# Side-chain swaps in a minibinder against an acyl-CoA dehydrogenase C-terminal domain

A helical surface that mixes nonpolar and charged side chains poses two problems: a binder must cover the greasy parts closely, and it must avoid burying charges without partners. The target here, an acyl-CoA dehydrogenase C-terminal domain-containing protein from Micrococcaceae, presented such a surface. All complexes were computer models, and the binding outcomes drawn from them are predictions, not measurements.

Target sequence: MATFLNMVAPAAALGAAENALEVFGDLMKVRKVKQTTQARQADSPLAQARFSQAYGQVATARLHWQEAVRVVSAAYDRRPVAFSDDERARYRLSLGLSGAASAEAVRLILTGSGGSVHRLTHPLQRIQRDVNVLLNHASLTMDPILEQAGRGLLDLGFSIPAEQF

Starting binder sequence: SSMIEFLKMLLEVLDEWLKQFEDSDDPDDQEMYRILMYAKGFFRHVLESLEKEAEDDDDDDDDDR

Predicted starting complex, target first:
């Protein structure tokens, strides 16, 4: 149960980031850079670089989340179910980094949409609202996750019971 | 079990959680439902990728008879 709760918030952030990236990429191909030109946003080197940065953050977040799954599933395959202290720290670090990278991807996408926010299509406007709510939840969730990871990495002992991992 | 089995368990638990919010008139529950749907989309995406990788590896070995 606790492991499920720890994994859902970063996964929600990552899913929202993936959706935003797809929608933004599609919109870049049809939107103009300025009102006075025919050049698409996708033809702008600056916009291309920002898309690549957001895409990279999503890819990074995904790798971290999948590493957390690998560690957790391996621990759950043991009898009795067992986590080493190193595994506890690493799985939580991976989840926290996944959430952080997801949030950064969304920030890059929203910043890249800058002065055209009032011209956003309905799907991106909806994603923007949902992401704002999610970032508030993910921010609160990530700090406790990263705290325990940090305690493990610094060899300070965890401050939560083993059953809550 | 495998990563795939663990992810299927997570998705089942997430689906039960979603049912608790799906029919609520509370705006906070409706908001949570939308947020959790992002997680569901991501879980399905990862699960499909891992199942495809596992199937391709096993099928190649089994087809050498």
């Amino acid at each position: 149960m606790a492991t499920f709760l720890n994994m859902v918030a970063p996964a929600a952030a990552l899913g929202a980031a993936e959706n935003a990236l797809e929608v933004f990429g599609d919109l870049m191909k049809v939107r103009k850079v300025k009102q006075t030109t025919q050049a698409r946003q996708a033809d702008s080197p600056l916009a291309q670089a920002r898309f690549s940065q957001a895409y990279g953050q999503v890819a990074t977040a995904r790798l971290h989340w999948q590493e957390a799954v690998r560690v957790v599933s391996a621990a759950y395959d043991r009898r009795p179910v067992a986590f080493s202290d190193d595994e506890r720290a690493r799985y939580r670090l991976s989840l926290g980094l996944s959430g952080a990278a997801s949030a950064e991807a969304v920030r890059l996408i929203l910043t890249g949409s800058g002065g055209s926010v009032h011209r956003l299509t309905h799907p991106l406007q909806r994603i923007q609202r949902d992401v704002n709510v999610l970032l508030n939840h993910a921010s609160l969730t990530m700090d406790p996750i990263l705290e325990q990871a940090g305690r493990g990495l610094l060899d300070l002992g965890f401050s939560i019971p083993a059953e809550q991992f | 079990s495998s990563m795939i089995e663990f992810l299927k368990m997570l998705l089942e638990v997430l689906d039960e959680w979603l049912k608790q919010f799906e029919d609520s008139d509370d705006p906070d529950d409706q908001e949570m439902y939308r947020i959790l749907m992002y997680a569901k989309g991501f879980f399905r995406h990862v699960l499909e990728s891992l199942e495809k990788e596992a199937e391709d590896d096993d099928d190649d070995d089994d087809d050498d008879r």

The 65-residue binder met the target with two helices. The first lay across target Phe4, Met7, Val69 and Tyr76, while the second ran from target Val133 and Asp130 past Ala11 and Ala12 to Glu18. Each trial applied several swaps to the parent, meaning the best design up to that point, so no swap was tested alone.

## Trial 1: F6E + V13W + R34N

Binder Phe6 lay against target Met7, Val72, Ser73 and Tyr76, binder Val13 touched target Phe4, and binder Arg34 formed a salt bridge with target Asp130. Predicted binding showed a large loss relative to the parent. The variant could not be placed reliably on the target. Putting a charge in a mostly nonpolar patch and removing an ion pair were both plausible causes.

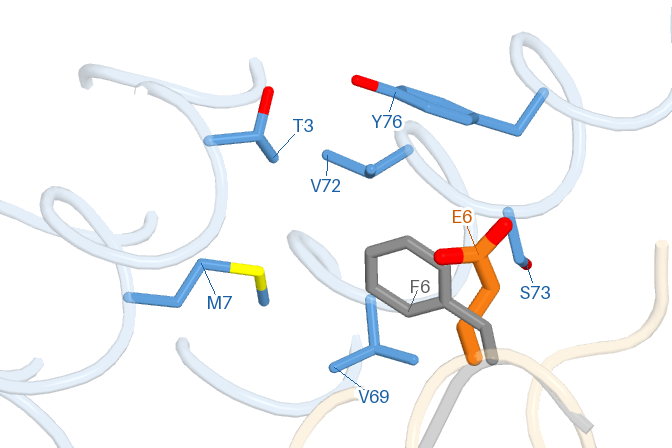
F6E overlaid on the parent's pose near target Met7, Val72 and Tyr76, with the old side chain gray, the new one orange and target residues blue. These views use one predicted model apiece and draw its polar contacts as dashes; the text goes by what most predictions agree on, which may be fewer bonds.

## Trial 2: L7F + W17V

On the first helix, Leu7 contacted target Trp65 and Val69, and Trp17 covered target Phe4, Leu5 and Val8. These swaps severely impaired modelled binding, and no dependable pose emerged. Valine probably could not span the surface covered by an indole ring, although Phe7 may also have crowded its site.

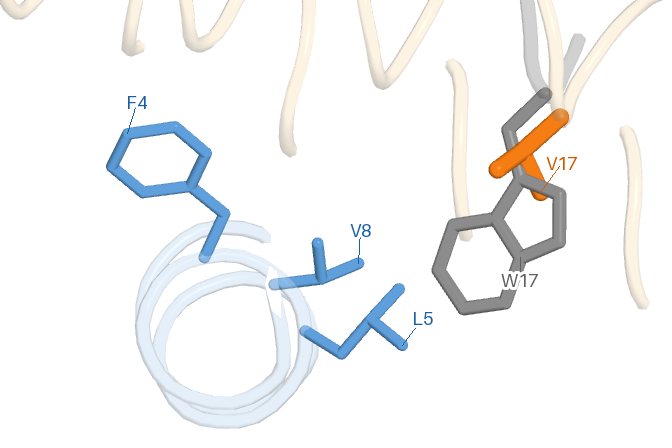
W17V beside target Phe4, Leu5 and Val8.

## Trial 3: M3L + L14H

Binder Met3 rested on target Val69 and Arg70, whereas binder Leu14 had no consistent target contact. With both swaps applied, binding was expected to weaken. Leu3 kept Val69 but lost Arg70, and His14 reached target Val8. Leucine's shorter reach may have mattered, as may the introduction of a polar ring beside a nonpolar residue.

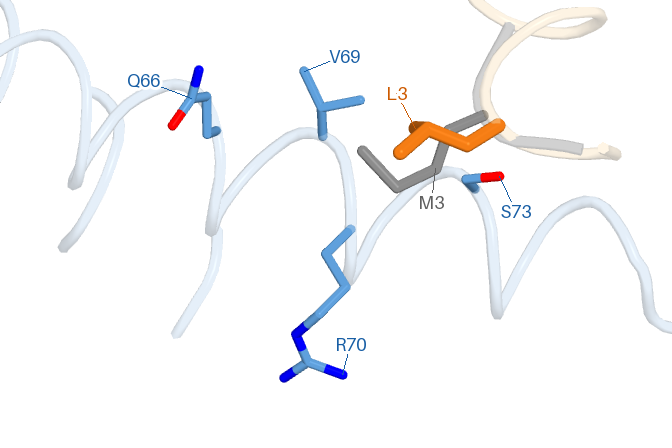
M3L near target Val69 and Arg70.

## Trial 4: S2L + F6H

Binder Ser2 only grazed target Ser73 and Asp77, while binder Phe6 occupied the patch around target Met7, Val72 and Tyr76. This pair lowered predicted affinity sharply and left the pose uncertain. Histidine retained a ring but was smaller and more polar. Together with trial 1, this suggested that position 6 needed a hydrophobic side chain.

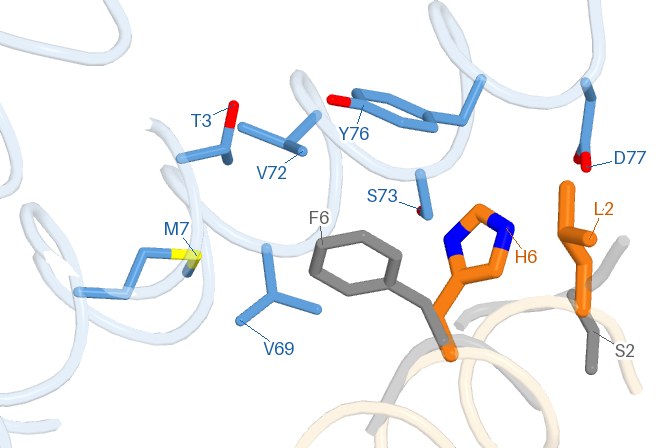
F6H and S2L overlaid on the parent's pose near target Met7, Tyr76 and Asp77.

## Trial 5: E31D + M32H + A39E

On the second helix, Glu31 touched target Val133, Met32 brushed target His137, and Ala39 sat against target Ala11 and Ala12. Computed binding fell far below that of the parent, with no credible arrangement of the two chains. The close approach of three alanines probably left neither room nor a polar partner for glutamate.

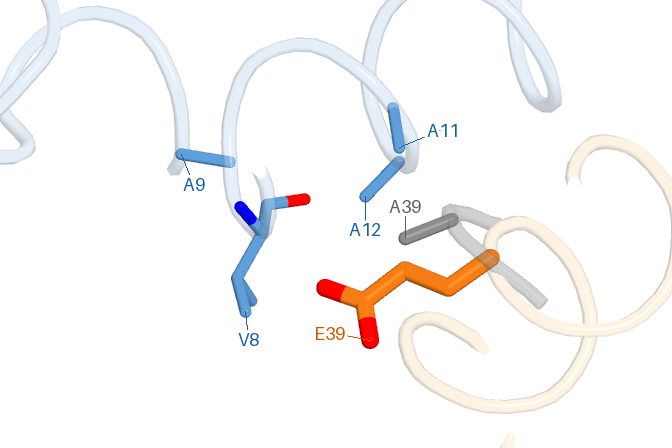
A39E beside target Val8, Ala11 and Ala12.

## Trial 6: S2R + I35F

Binder Ser2 lay at the rim near target Ser73 and Asp77, and binder Ile35 contacted target Val133 and Leu134. The swaps boosted predicted binding, and the variant became the parent. Arg2 lay along target Ser73 and Ala74, while Phe35 kept both of isoleucine's partners and added target Asp130. Both larger side chains likely covered surface that had been left open.

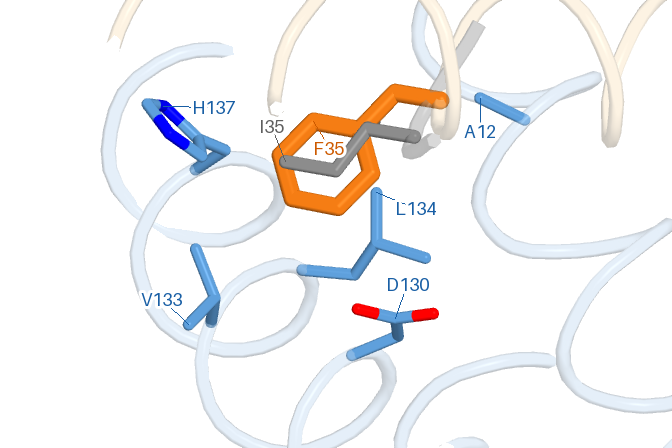
I35F beside target Asp130, Val133 and Leu134.

## Trial 7: R2D + F42Y

Binder Arg2 contacted target Ser73 and Ala74, and binder Phe42 nestled among target Ala11, Leu14, Glu18, Arg62 and Trp65. Binding was expected to weaken greatly on making these swaps. Asp2 approached the like charge of target Asp77, and Tyr42 touched only target Gly15. Binder Leu14 gained target Val8, but other contacts disappeared, including the hydrogen bond from binder His45 to target Glu18. Charge repulsion and a poorly accommodated hydroxyl could each have contributed.

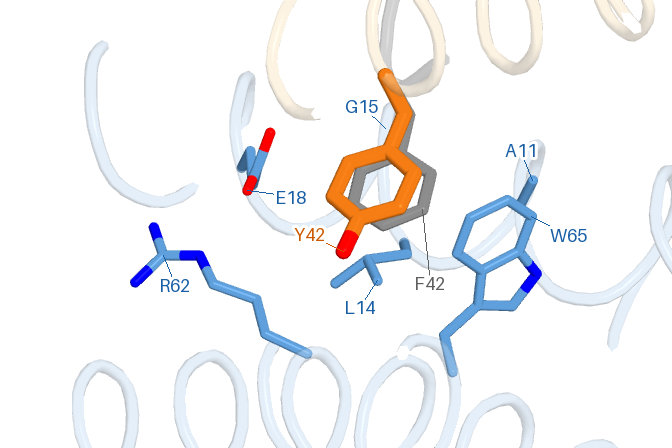
F42Y among target Ala11, Leu14, Gly15, Glu18 and Trp65.

## Trial 8: M9R + R34N + F35I

Binder Met9 touched target Phe4. Binder Arg34 paired with target Asp130, though close to the positive target Arg126, and binder Phe35 covered target Asp130, Val133 and Leu134. Modelled affinity dropped steeply, and the binder's position was unresolved. Isoleucine at position 35 had supported a pose in the starting design, so suspicion fell mainly on the removed salt bridge or the new charge beside Phe4.

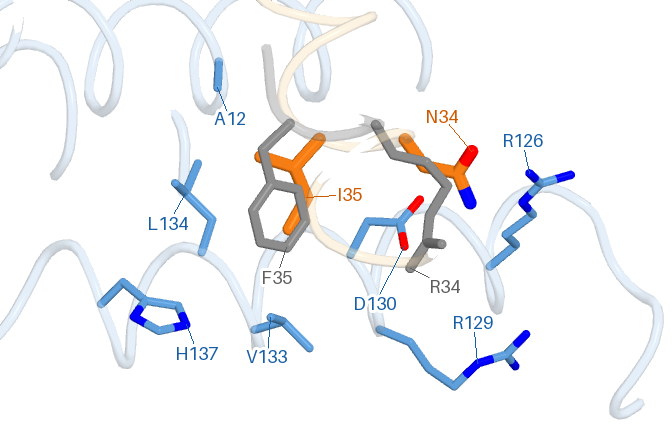
F35I and R34N near target Arg126, Asp130, Val133 and Leu134.

## Trial 9: R2Q + R34F + Y38F

Binder Arg2 lay on target Ser73 and Ala74, and binder Arg34 bridged to target Asp130. Binder Tyr38 also hydrogen-bonded to Asp130 while contacting target Ala12, Gly15, Ala16, Asn19 and Leu134. The prediction was a large loss against the parent, without a trustworthy pose. Neither phenylalanine could donate a hydrogen bond, which probably left the Asp130 carboxylate poorly compensated.

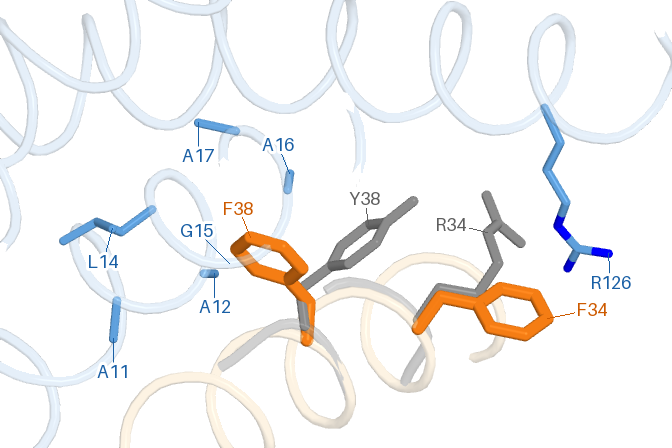
Y38F and R34F overlaid on the parent's pose near target Ala12, Gly15, Ala16 and Arg126.

## Trial 10: Y38F + F42G + V46I

Binder Tyr38 hydrogen-bonded to target Asp130, binder Phe42 filled the space by target Leu14 and Trp65, and binder Val46 touched target Gln66. The combination badly impaired computed binding and gave no well-defined complex. Besides the missing hydroxyl at position 38, glycine would have left a cavity and may have loosened the helix.

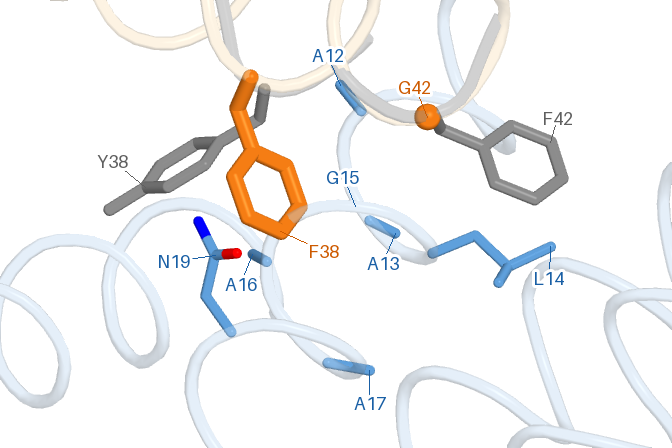
Y38F and F42G overlaid on the parent's pose near target Ala12, Leu14, Gly15 and Asn19.

## Trial 11: E31M + R34N + A39L

Binder Glu31 now made only glancing contact with target Val133, binder Arg34 paired with target Asp130, and binder Ala39 faced target Ala11 and Ala12. With these swaps, binding was predicted to weaken drastically, and no reliable pose was found. Leucine was nonpolar but probably too bulky for the alanine site, although the absent salt bridge offered another explanation.

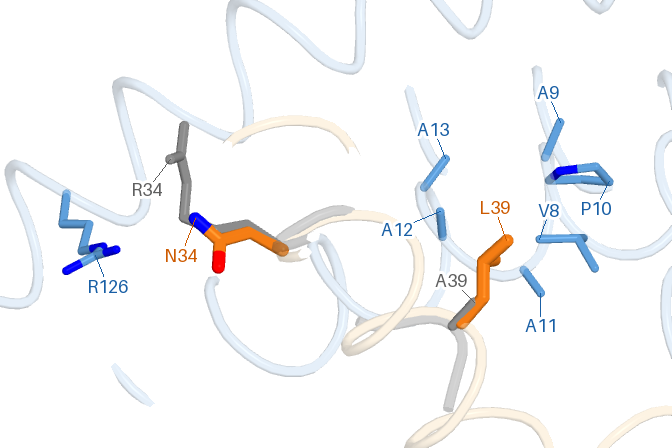
A39L and R34N overlaid on the parent's pose near target Ala11, Ala12 and Arg126.

## Trial 12: A39M + H45W

Binder Ala39 abutted target Ala11 and Ala12, and binder His45 hydrogen-bonded to target Glu18. These swaps greatly lowered expected affinity and left the binding mode undetermined. All three larger residues tried at position 39 had now accompanied large losses, consistent with a size limit. Tryptophan may also have disrupted the bond to Glu18.

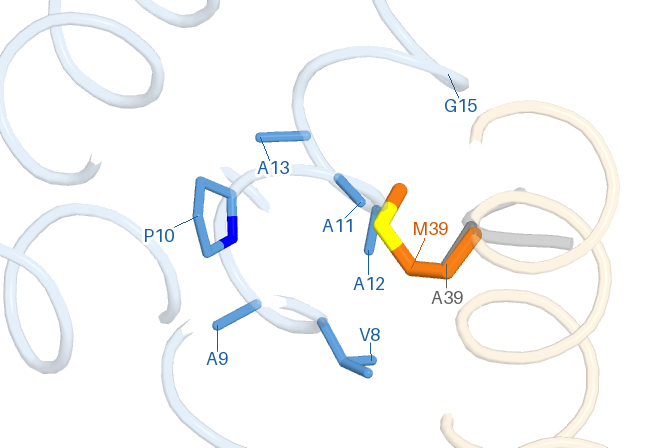
A39M overlaid on the parent's pose near target Val8, Ala11 and Ala12.

## Trial 13: M3E + H45R + V46Q

Binder Met3 contacted target Val69 and Arg70, binder His45 hydrogen-bonded to target Glu18, and binder Val46 touched target Gln66. Predicted binding showed a gain over the parent, and all three swaps were carried forward. Arg45 formed a salt bridge with Glu18 and a hydrogen bond to target Asn19, Glu3 kept both of methionine's contacts, and Gln46 met target Trp65. Elsewhere, binder Met9 gained target Tyr76, while binder Phe42 and Phe43 lost target Arg62 and Val8, respectively. The new polar bonds were a plausible source of the gain.

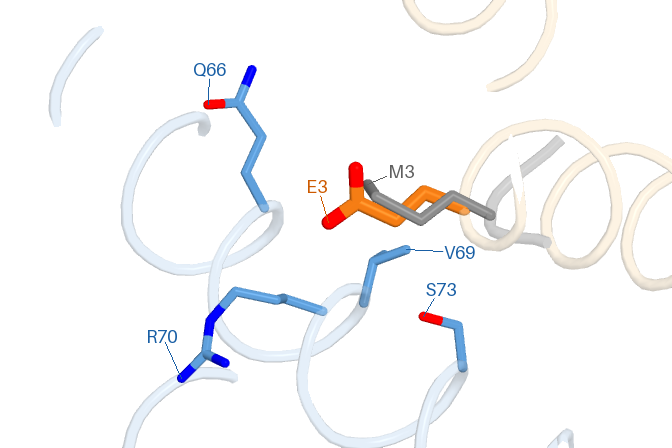
M3E near target Val69 and Arg70.

## Trial 14: L10P + F35D

Binder Leu10 lay against target Phe4 and Met7, and binder Phe35 against target Asp130, Val133 and Leu134. The pair heavily impaired modelled binding, and the variant had no convincing placement. Proline likely distorted the first helix, while aspartate would have put a negative charge beside Asp130 and two nonpolar side chains.

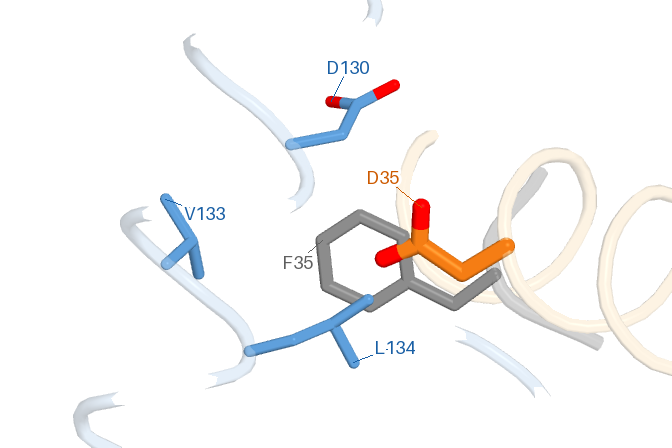
F35D overlaid on the parent's pose beside target Asp130, Val133 and Leu134.

## Trial 15: L10F + F43E

Binder Leu10 touched target Phe4 and Met7, and binder Phe43 touched target Ala11 and Trp65. With both swaps applied, binding was expected to strengthen, and the variant became the parent. Phe10 kept leucine's partners and added target Val8, Ala11 and Trp65, whereas Glu43 retained only Trp65. Binder Trp17 also regained target Val8. The ring at position 10 appeared to take over surface once covered from position 43, so the swaps may have depended on each other.

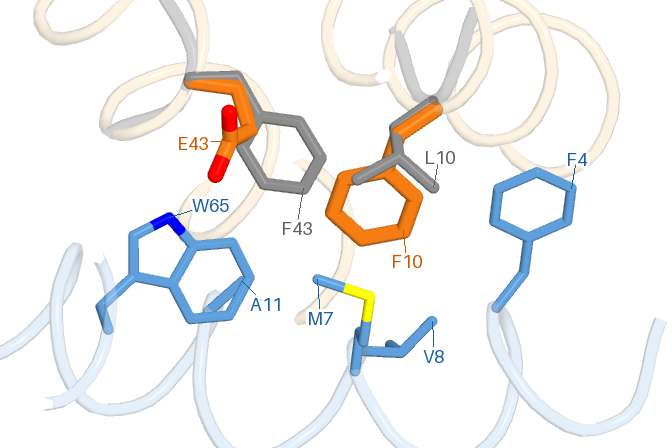
L10F and F43E among target Phe4, Met7, Val8, Ala11 and Trp65.

## Trial 16: R34Y + F35I + E43Y

Binder Arg34 paired with target Asp130 beside target Arg126, binder Phe35 covered target Asp130, Val133 and Leu134, and binder Glu43 touched target Trp65. This set lowered predicted affinity. Tyr34 hydrogen-bonded to Asp130, Ile35 contacted Leu134 and target His137, and Tyr43 hydrogen-bonded to Trp65 and the backbone of target Met7. The second helix gained contacts with target Val8 and Val133, while the first lost contacts with target Val8, Val69 and Arg70. The new interactions apparently did not repay those losses and the missing salt bridge.

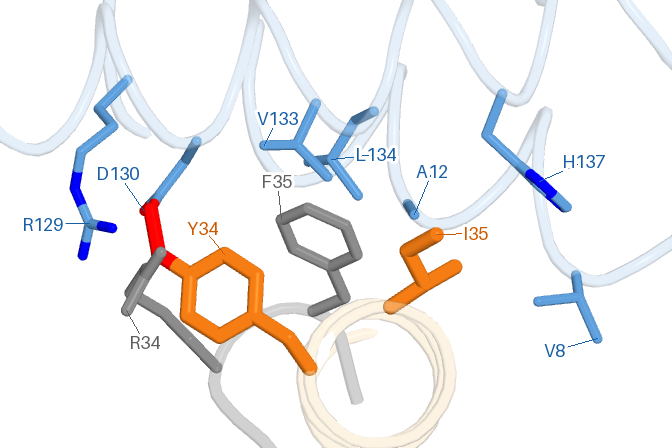
F35I and R34Y near target Asp130, Val133, Leu134 and His137.

## Trial 17: F10V + F35Y

Binder Phe10 spanned target Phe4, Met7, Val8, Ala11 and Trp65, and binder Phe35 contacted target Asp130, Val133 and Leu134. Computed binding showed a loss relative to the parent. Tyr35 kept the same partners, but Val10 reached only Phe4. Binder Glu43 gained Ala11, while binder Phe6 lost Phe4 and binder Gln46 lost a hydrogen bond to Trp65. Reduced coverage at position 10 was the likelier cause, though a cost from the new hydroxyl could not be excluded.

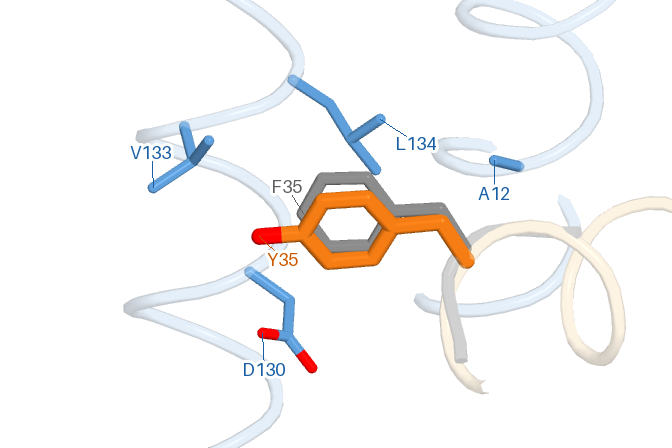
F35Y beside target Asp130, Val133 and Leu134.

## The resulting design

The best design came from trial 15 and carried S2R + M3E + L10F + I35F + F43E + H45R + V46Q. Its interface was modelled with confidence, and its predicted binding was far better than that of the starting design.

Final binder sequence: SREIEFLKMFLEVLDEWLKQFEDSDDPDDQEMYRFLMYAKGFERRQLESLEKEAEDDDDDDDDDR

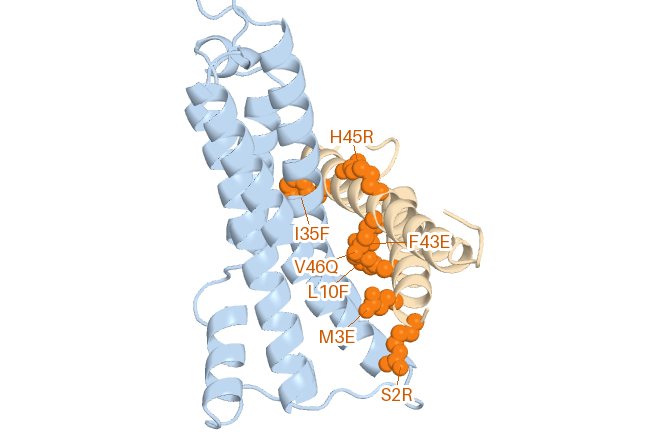
The whole final complex, with the target pale blue, the binder pale orange and side chains differing from the start as orange spheres.

## What the predictions favored

Because swaps came in groups, these preferences were inferred. On the binder's first helix, the predictions favored large hydrophobic rings: Phe6 against target Met7, Val72 and Tyr76, Phe10 between target Phe4 and Trp65, and Trp17 over target Phe4, Leu5 and Val8. On the second, they favored Phe35 over target Val133 and Leu134, Phe42 by target Leu14 and Trp65, and a small Ala39 opposite target Ala11 and Ala12.

Target acids were best met with complementary partners: binder Arg34 and Tyr38 for Asp130, and binder Arg45 for Glu18. Binder Arg2 suited the rim near target Asp77, and polar side chains were accommodated at binder positions 3, 46 and, alongside Phe10, 43.

The changes to avoid, by binder position, were polar residues at 6, shrinkage at 10, 17, 35 or 42, tyrosine at 42, bulk at 39 and proline within a helix. The predictions also disfavored placing acids beside target Asp77 or Asp130, or removing either of the binder's polar bonds to Asp130.